Antibody Fv design against the HPr family phosphocarrier protein of Thiopseudomonas alkaliphila

Target sequence: MLTTQLTIVNQRGLHGRASMKFVELARRFPCEIQAGTSLEQLVDGKNILSLMLLAAAKGQQIVITAKGEAQQEAITALTELVEAGFYEEQ

Starting Fv: VH: EVKLQESGPSLVKPSQTLSLTCSVTGDSSTSDEWSWIRQFPGNRLEYMGFVELSGSTYYNPSLKSRISITRDTSKNQYYLDLNSVTTEDTAVYYCANLLFGYWGQGTTVTVSS VL: DIELTQSPATLSVTPGNSVSISCRASQSISAAAGFVFLFWYQQKSHESPRLLIKYADELASGIPSRFSGSGSGTDFTLSINSVETEDLAVYFCQQESRNSTTFGGGTKLEIK

Computed backbone of the complex, before any changes:
């Protein structure tokens, strides 16, 4: 299992469109992917409703875990997405 | 099932304000962003802007001096106002949730004297 | 803004043949791990657009497998394998970049 902690950098934060980008990218990997505001509060990273409810704002941190086949590739791809600000205004 | 329905006048005179309503019915618990898109004669599509559930907006820069998108969450309705229209604003107007691929049926607006 | 140029503007095809429609972006559309915010829509006469392909190559729910998408960078393709008469429509590409959304000019598919 791989774990990373990232800071939200886009102005709108983890709103509906950004959450959908995360989910659709995550679904391209066979591994289990979870995300949350802490390791104690992880939700299914492939579930749009769960991610939207995190409501992480610019400057807040999120934790992403990946467990299984292609876990390193998943963490790398999701890290790039989050650090790019979901390709939205920062 | 989520359904979107545009309503408003089909004929508007030049220099007036075009005002349209998008009514949303069905399960919309995952939707937080509603867009307006228009289609000119000859099929060209133009993205106009969106409003979020929070009230925040984005407007296409080509329209930003003339456009206002607002909402009434208690009615689940979303509004487009386009000021100072000309005949070049004649188009079919759609409301949409592009996140989930939901589009209304569209409403035709003609700007003519 | 990223300008999208579609070609050809019009195609005529006999049912059962295959076609390809091109969408070229004025600058590269790149995202994490090749994840591209490029979409294809079908619009039949007197109907609203219908999503066909999302993220350049992923078939949308309920869309027949004869439709497919490909491409990266600036060049993208919608393919229809074994065209059917109900495929008569205008096809649009659409991109999203920094909240900016633009559409291609459309390609009209005619059935002969």
């Amino acid at each position: 299992m791989l774990t990373t902690q990232l800071t939200i950098v886009n102005q709108r934060g983890l709103h509906g469109r950004a959450s959908m980008k995360f989910v659709e990218l995550a679904r391209r990997f066979p591994c289990e992917i979870q995300a949350g505001t802490s390791l104690e509060q992880l939700v299914d990273g492939k579930n749009i409703l769960s991610l939207m409810l995190l409501a992480a704002a610019k400057g807040q941190q999120i934790v992403i875990t990946a467990k299984g086949e292609a876990q390193q590739e998943a963490i790398t791809a999701l890290t790039e997405l989050v650090e790019a600000g979901f390709y939205e205004e920062q | 099932e989520v359904k979107l329905q545009e309503s408003g006048p089909s004929l508007v005179k030049p220099s007036q304000t075009l005002s349209l309503t998008c009514s949303v019915t069905g399960d919309s618990s995952t939707s937080d962003e509603w867009s307006w898109i228009r289609q000119f004669p000859g099929n060209r599509l133009e993205y106009m802007g969106f409003v979020e559930l929070s009230g925040s907006t984005y407007y296409n820069p080509s329209l930003k001096s003339r456009i206002s998108i607002t909402r009434d969450t208690s009615k689940n309705q979303y509004y487009l106002d386009l000021n100072s229209v000309t005949t070049e604003d004649t188009a079919v107007y759609y409301c949409a949730n592009l996140l989930f691929g939901y589009w209304g049926q569209g409403t035709t607006v003609t700007v003519s004297s | 803004d990223i300008e999208l140029t579609q070609s050809p503007a019009t195609l005529s095809v006999t049912p059962g043949n295959s076609v390809s429609i091109s969408c070229r972006a004025s600058q590269s559309i790149s995202a994490a791990a090749g994840f591209v915010f490029l979409f294809w829509y079908q619009q039949k006469s007197h109907e609203s657009p219908r999503l066909l392909i999302k993220y350049a190559d992923e078939l949308a729910s309920g869309i027949p497998s004869r439709f497919s998408g490909s491409g990266s960078g600036t060049d993208f393709t919608l393919s229809i394998n074994s065209v059917e008469t109900e495929d008569l429509a205008v096809y649009f590409c659409q991109q999203e970049s920094r909240n900016s959304t633009t559409f291609g000019g459309g390609t009209k598919l005619e059935i002969k």

The site spans helical target residues, including G16, R17, M20, K21, E24, L25, R28, E80 and L81, plus loop residues R12, H15 and Y87 to Q90. Antibody residues are labelled VH or VL and numbered sequentially along each chain; unlabelled contact partners belong to the target. All structures and binding outcomes are computed from models, not measured. Each round modifies the reference, the best design so far.

Round 1. VH L99P changes a CDR-H3 leucine lying against G16 and M20, and VL R98Y a CDR-L3 arginine that makes a backbone hydrogen bond with Y87. Predicted recognition of the target is better, and this variant becomes the reference. The proline packs on R17 and M20. The tyrosine keeps the backbone bond and adds packing on Y87 and E88, so extra buried surface may contribute.

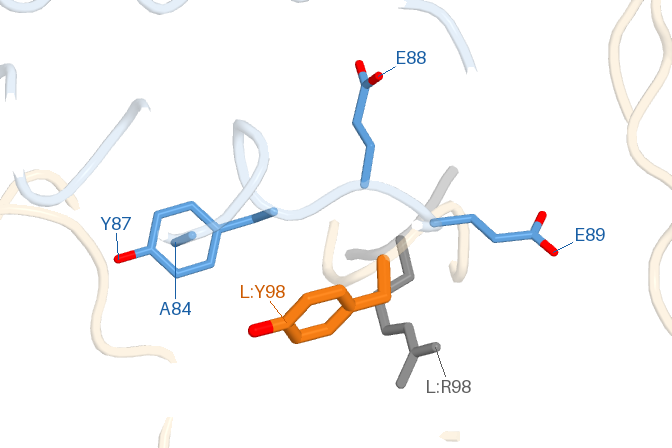
VL R98Y near target Y87 and E88, with the old side chain gray, the new one orange and target residues blue. These views use one predicted model apiece and draw its polar contacts as dashes; only those that persist from model to model count as bonds in the text.

Round 2. VH D32S changes a CDR-H1 aspartate bonded to the G16 backbone, and VL F35Y a CDR-L1 phenylalanine resting on K21, E24, L25 and R28. In simulations, the variant is predicted to bind far less favorably than the reference. No reliable pose emerges, so the cause is unresolved.

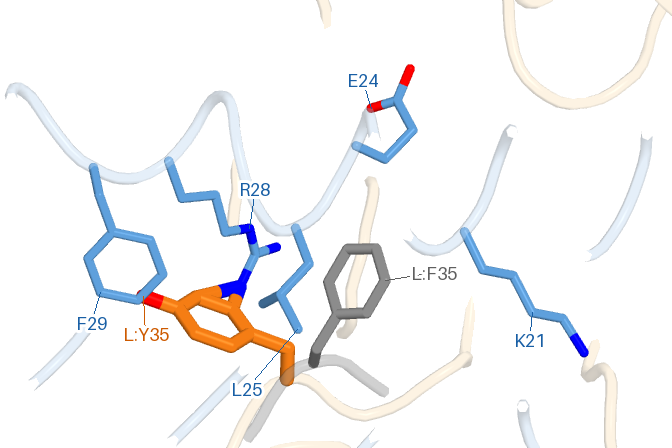
VL F35Y with target K21, E24, L25 and R28.

Round 3. VH F50Y alters a CDR-H2 ring against R12, and VL F37L a CDR-L1 ring against K21 and Y87. The pair yields a binder predicted to grip less firmly. The tyrosine hydrogen-bonds to R12 and the leucine keeps both partners, but VH P99 leaves M20. The smaller leucine may fill its space less well.

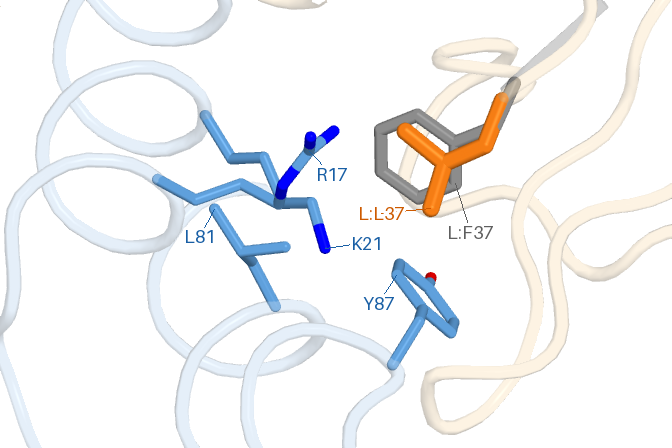
VL F37L with target K21, L81 and Y87.

Round 4. VH E52D shortens a CDR-H2 acid salt-bridged to R12, and VL N99D changes a CDR-L3 residue that only grazes R12 and Y87 to E89. Predicted recognition improves, and both substitutions enter the reference. Both aspartates form salt bridges with R12. The added bridge plausibly outweighs repulsion between VL D99 and nearby E88.

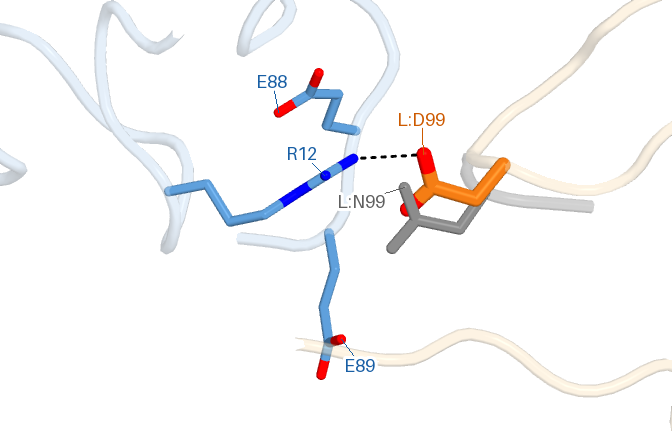
VL N99D with target R12, E88 and E89.

Round 5. VH D32N changes the aspartate, now hydrogen-bonded to H15 and the G16 and R17 backbone, while VL F35Y changes the ring on E24, L25 and R28. The modelled variant binds far less favorably. The asparagine retains only the G16 bond, the tyrosine leaves E24, and VH E33 and VH D52 lose their R12 bridges. A carboxylate probably suits this helix start, with its exposed backbone NH groups, but VL F35Y accompanies both VH D32 substitutions and could be responsible.

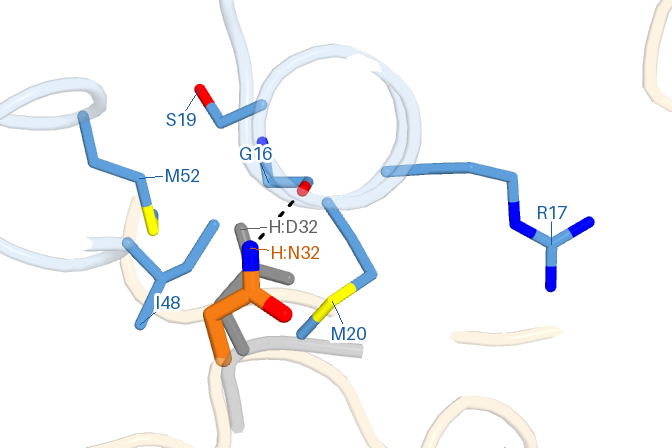
VH D32N near target G16 and R17, with the old binder laid onto the new pose.

Round 6. VH F100V changes a CDR-H3 ring on M20, and VL F35M the ring on E24, L25 and R28. The resulting binder is expected to grip about as firmly, and the reference stays. The valine hardly reaches M20, while the methionine keeps all three partners and adds K21. A flexible nonpolar chain seems acceptable there, though a gain and a loss could be cancelling.

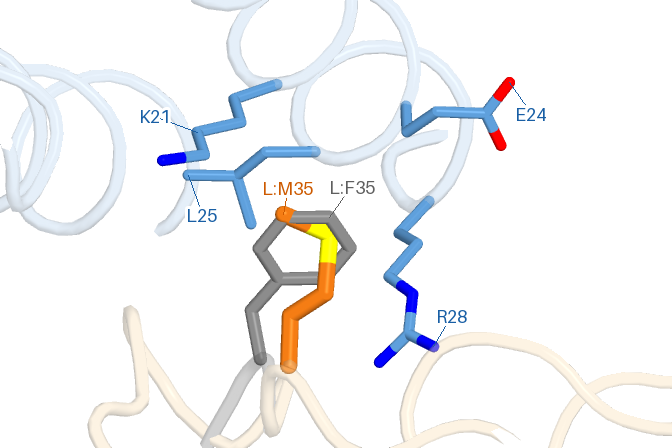
VL F35M with target K21, E24, L25 and R28.

Round 7. VH E33Y replaces a CDR-H1 acid that bridges R12 and lies against R17, and VL S97T a CDR-L3 serine that brushes Y87. Predicted recognition is much poorer. The tyrosine keeps only the R17 packing, and the threonine remains marginal. Losing a charge partner for R12 is the likelier cause.

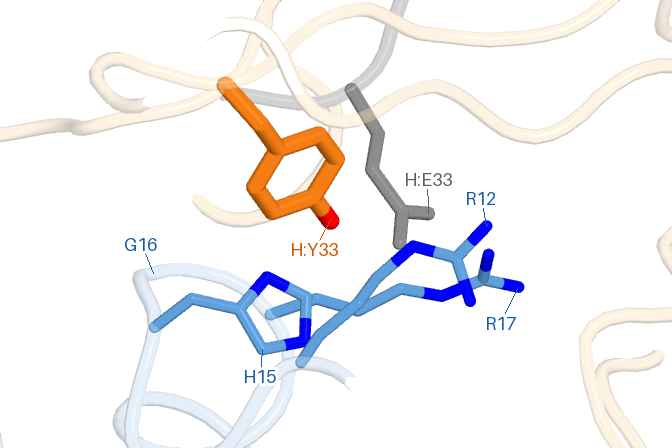
VH E33Y with target R12 and R17.

Round 8. VL D57H removes a CDR-L2 acid paired with R28, and VL D99E lengthens one paired with R12. Computed binding is less favorable than the reference's. The histidine finds no stable partner, and the glutamate lies against acidic E88 and E89, bonding to the latter's backbone. Two lost salt bridges probably explain the decline.

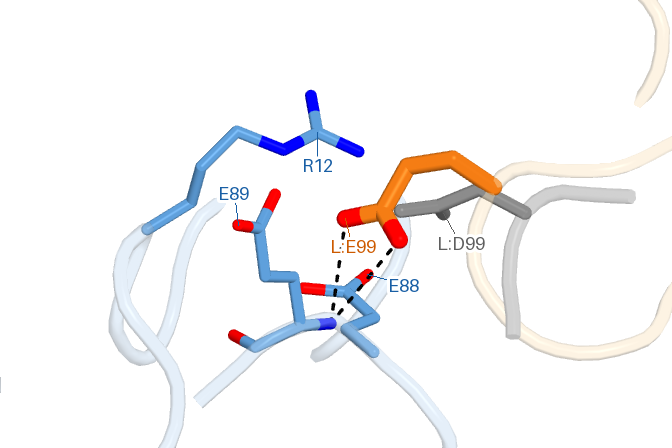
VL D99E with target R12, E88 and E89.

Round 9. VH S56L enlarges a CDR-H2 serine against R12, and VL S30M a CDR-L1 serine against Y87. These yield a far weaker predicted grip. Both new residues keep their partners, but VH D32 loses its H15 bond and G16 packing. The added bulk may shift the Fv.

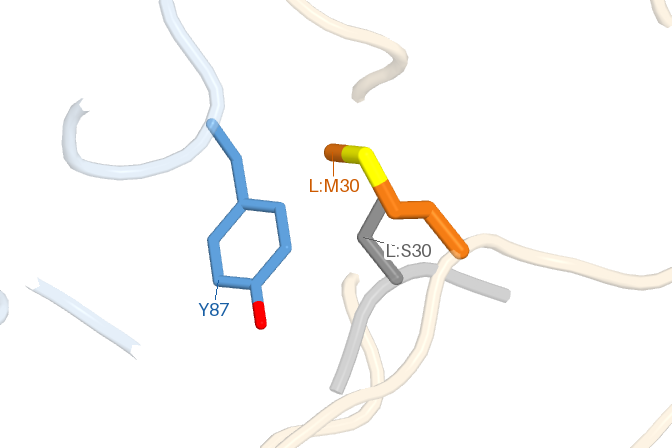
VL S30M with target Y87.

Round 10. VL S30G trims the serine on Y87, and VL E96Y replaces a CDR-L3 acid bridging R17 and K21. Computed recognition is much poorer. The model settles on no dependable pose, though removing the acid between two positive residues is a plausible cause.

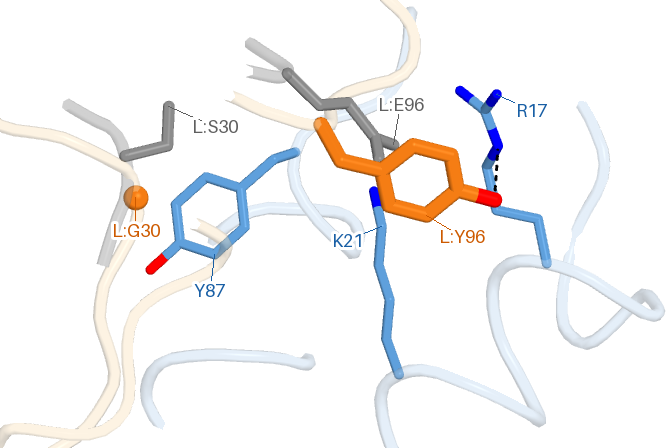
VL E96Y and VL S30G with target R17, K21 and Y87.

Round 11. VL A32N changes a CDR-L1 alanine touching E80, L81 and Y87, and VL D57N neutralizes an acid paired with R28. The variant is predicted to bind less favorably than the reference. VL N32 bonds to the A77 backbone but leaves L81 and Y87, and VL N57 offers R28 only a hydrogen bond. Lost nonpolar packing and lost charge may both matter.

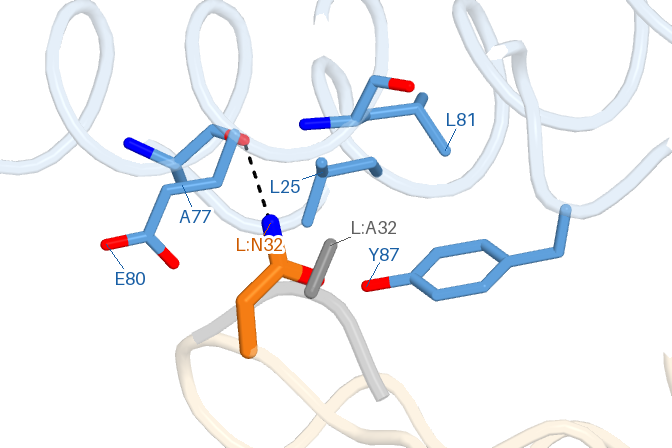
VL A32N with target A77, E80, L81 and Y87.

Round 12. In CDR-L1, VL A33G changes an alanine that touches A77 and bonds to E80 through its backbone, and VL G34N a glycine without a stable contact. The binder is predicted to grip more firmly and becomes the reference. The new glycine keeps the E80 bond, the asparagine just reaches R28, and VL A32 leaves Y87. These contacts do not explain the gain; moving the glycine may ease the loop's conformation.

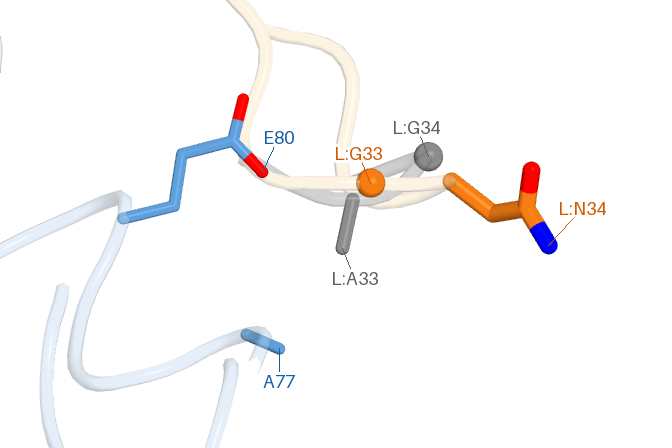
VL A33G and VL G34N with target A77 and E80.

Round 13. VL A32V enlarges the alanine on E80 and L81, and VL F35L replaces the ring on E24, L25 and R28. Predicted recognition is poorer. The valine adds L25 and Y87 and the leucine keeps the ring's partners, but VH D32 loses H15 and its G16 packing. Extra local contact may come at the cost of fit elsewhere.

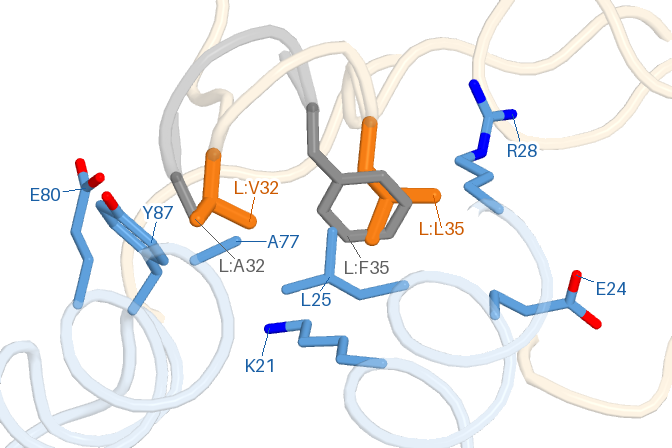
VL A32V and VL F35L with target E24, L25, R28, E80 and Y87.

Round 14. VL A32M changes the same alanine, and VL Y55S a CDR-L2 tyrosine that packs on and hydrogen-bonds to E24. Modelled binding is far less favorable. No trustworthy pose results; crowding near L81 and loss of the E24 contact are both possible causes.

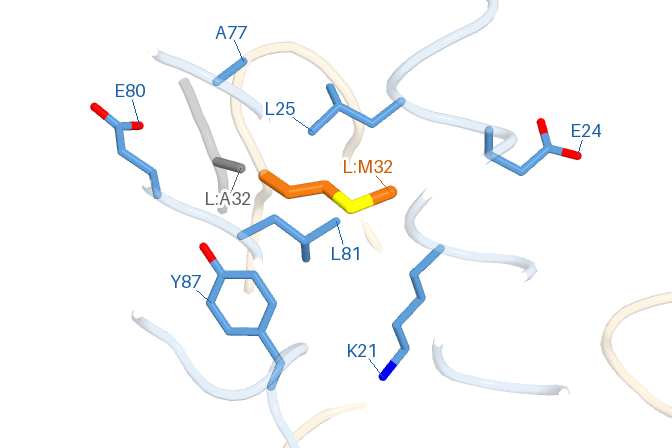
VL A32M with target L25, E80, L81 and Y87.

Round 15. VH F100T changes the ring on M20, and VL S30Y the serine on Y87. Together they give a weaker predicted grip. The tyrosine still meets Y87, but the threonine has no lasting contact. Since valine is tolerated at VH 100 in round 6, threonine's polarity or the tyrosine's bulk seems likelier to matter than the missing ring alone.

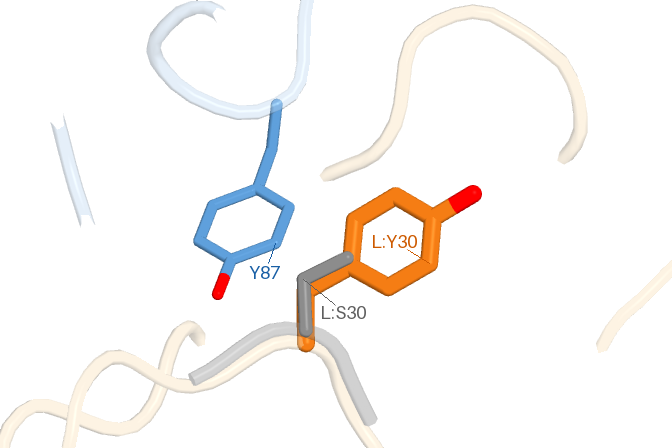
VL S30Y with target Y87.

Round 16. VH P99Q and VH F100Q change the CDR-H3 pair covering M20, with the proline also touching R17. Modelled recognition is poorer. The first glutamine keeps only R17, while the second still meets M20. Polar amides probably suit the methionine less well.

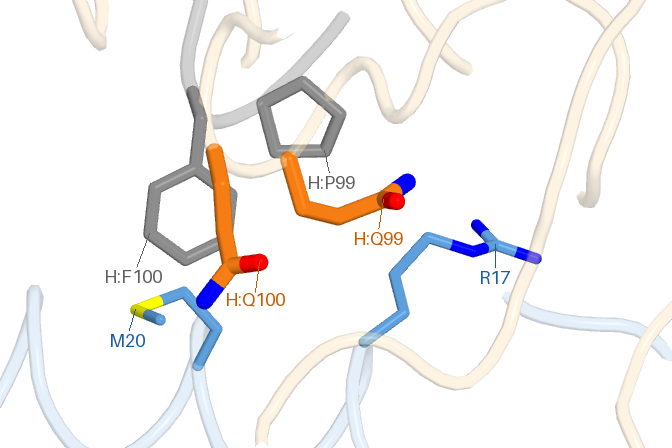
VH P99Q and VH F100Q with target R17 and M20.

Round 17. VH D52L replaces an acid bridging R12, and VL Y98W enlarges the ring on Y87 and E88. In simulations, the variant is predicted to bind far less favorably. The tryptophan preserves the tyrosine's contacts, whereas the leucine only packs on R12 and H15, and VH E33 also loses its R12 bridge. This points to the disrupted acid cluster.

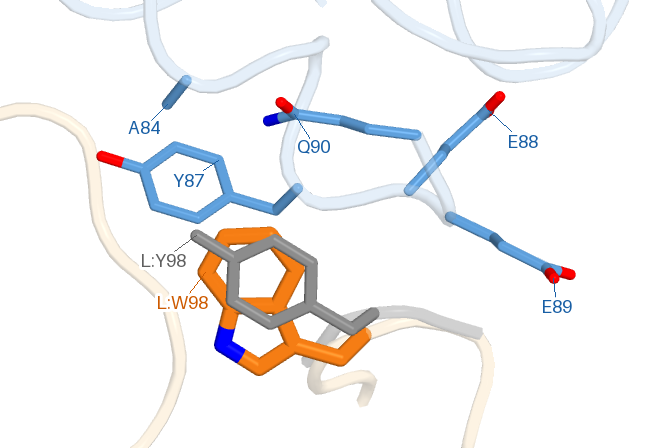
VL Y98W with target Y87, E88 and E89.

Round 18. VL D57S removes an acid paired with R28, and VL E96D shortens the one bridging R17 and K21. The predicted grip is far weaker. The serine holds no stable contact and the aspartate bridges only R17, suggesting that reach matters as well as charge.

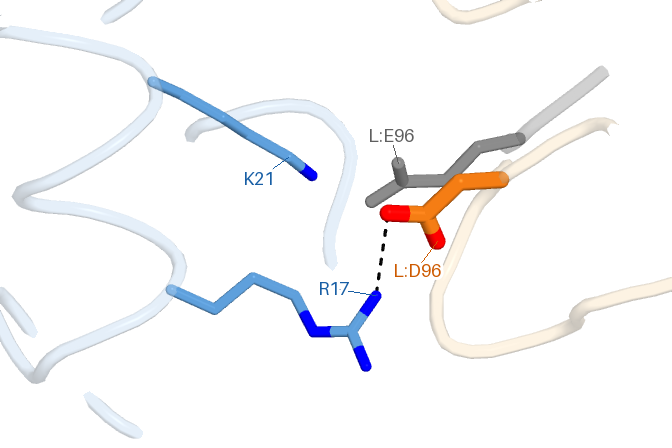
VL E96D with target R17 and K21.

The best design is the round 12 variant, carrying VH E52D and L99P with VL A33G, G34N, R98Y and N99D. Its modelled interface is confident, and its predicted binding is far better than the starting Fv's.

Final Fv: VH: EVKLQESGPSLVKPSQTLSLTCSVTGDSSTSDEWSWIRQFPGNRLEYMGFVDLSGSTYYNPSLKSRISITRDTSKNQYYLDLNSVTTEDTAVYYCANLPFGYWGQGTTVTVSS VL: DIELTQSPATLSVTPGNSVSISCRASQSISAAGNFVFLFWYQQKSHESPRLLIKYADELASGIPSRFSGSGSGTDFTLSINSVETEDLAVYFCQQESYDSTTFGGGTKLEIK

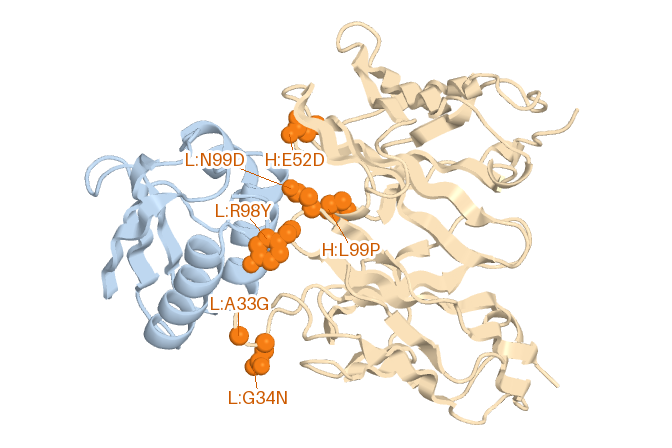
The final complex, with the target pale blue, the binder pale orange and side chains that differ from the start as orange spheres.

Because substitutions come in pairs, individual roles remain inferences. The predictions chiefly favor acids facing the target's positive residues: VH E33, VH D52 and VL D99 around R12, the longer VL E96 between R17 and K21, and VL D57 beside VL E58 at R28. They also favor VH D32 at the helix start near G16.

Between the charges, the models prefer nonpolar VH 99 and VH 100 near M20, phenylalanine or perhaps methionine at VL 35 over L25, and aromatic rings at VL 37 and VL 98 against Y87 and VL 55 against E24. Serine at VL 30, alanine at VL 32 and the VL G33 and N34 pair appear to suit the surface around E80, L81 and Y87. The predictions argue against neutralizing these acids, placing polar groups over M20, using tyrosine at VL 35, or enlarging VL 30 and VL 32.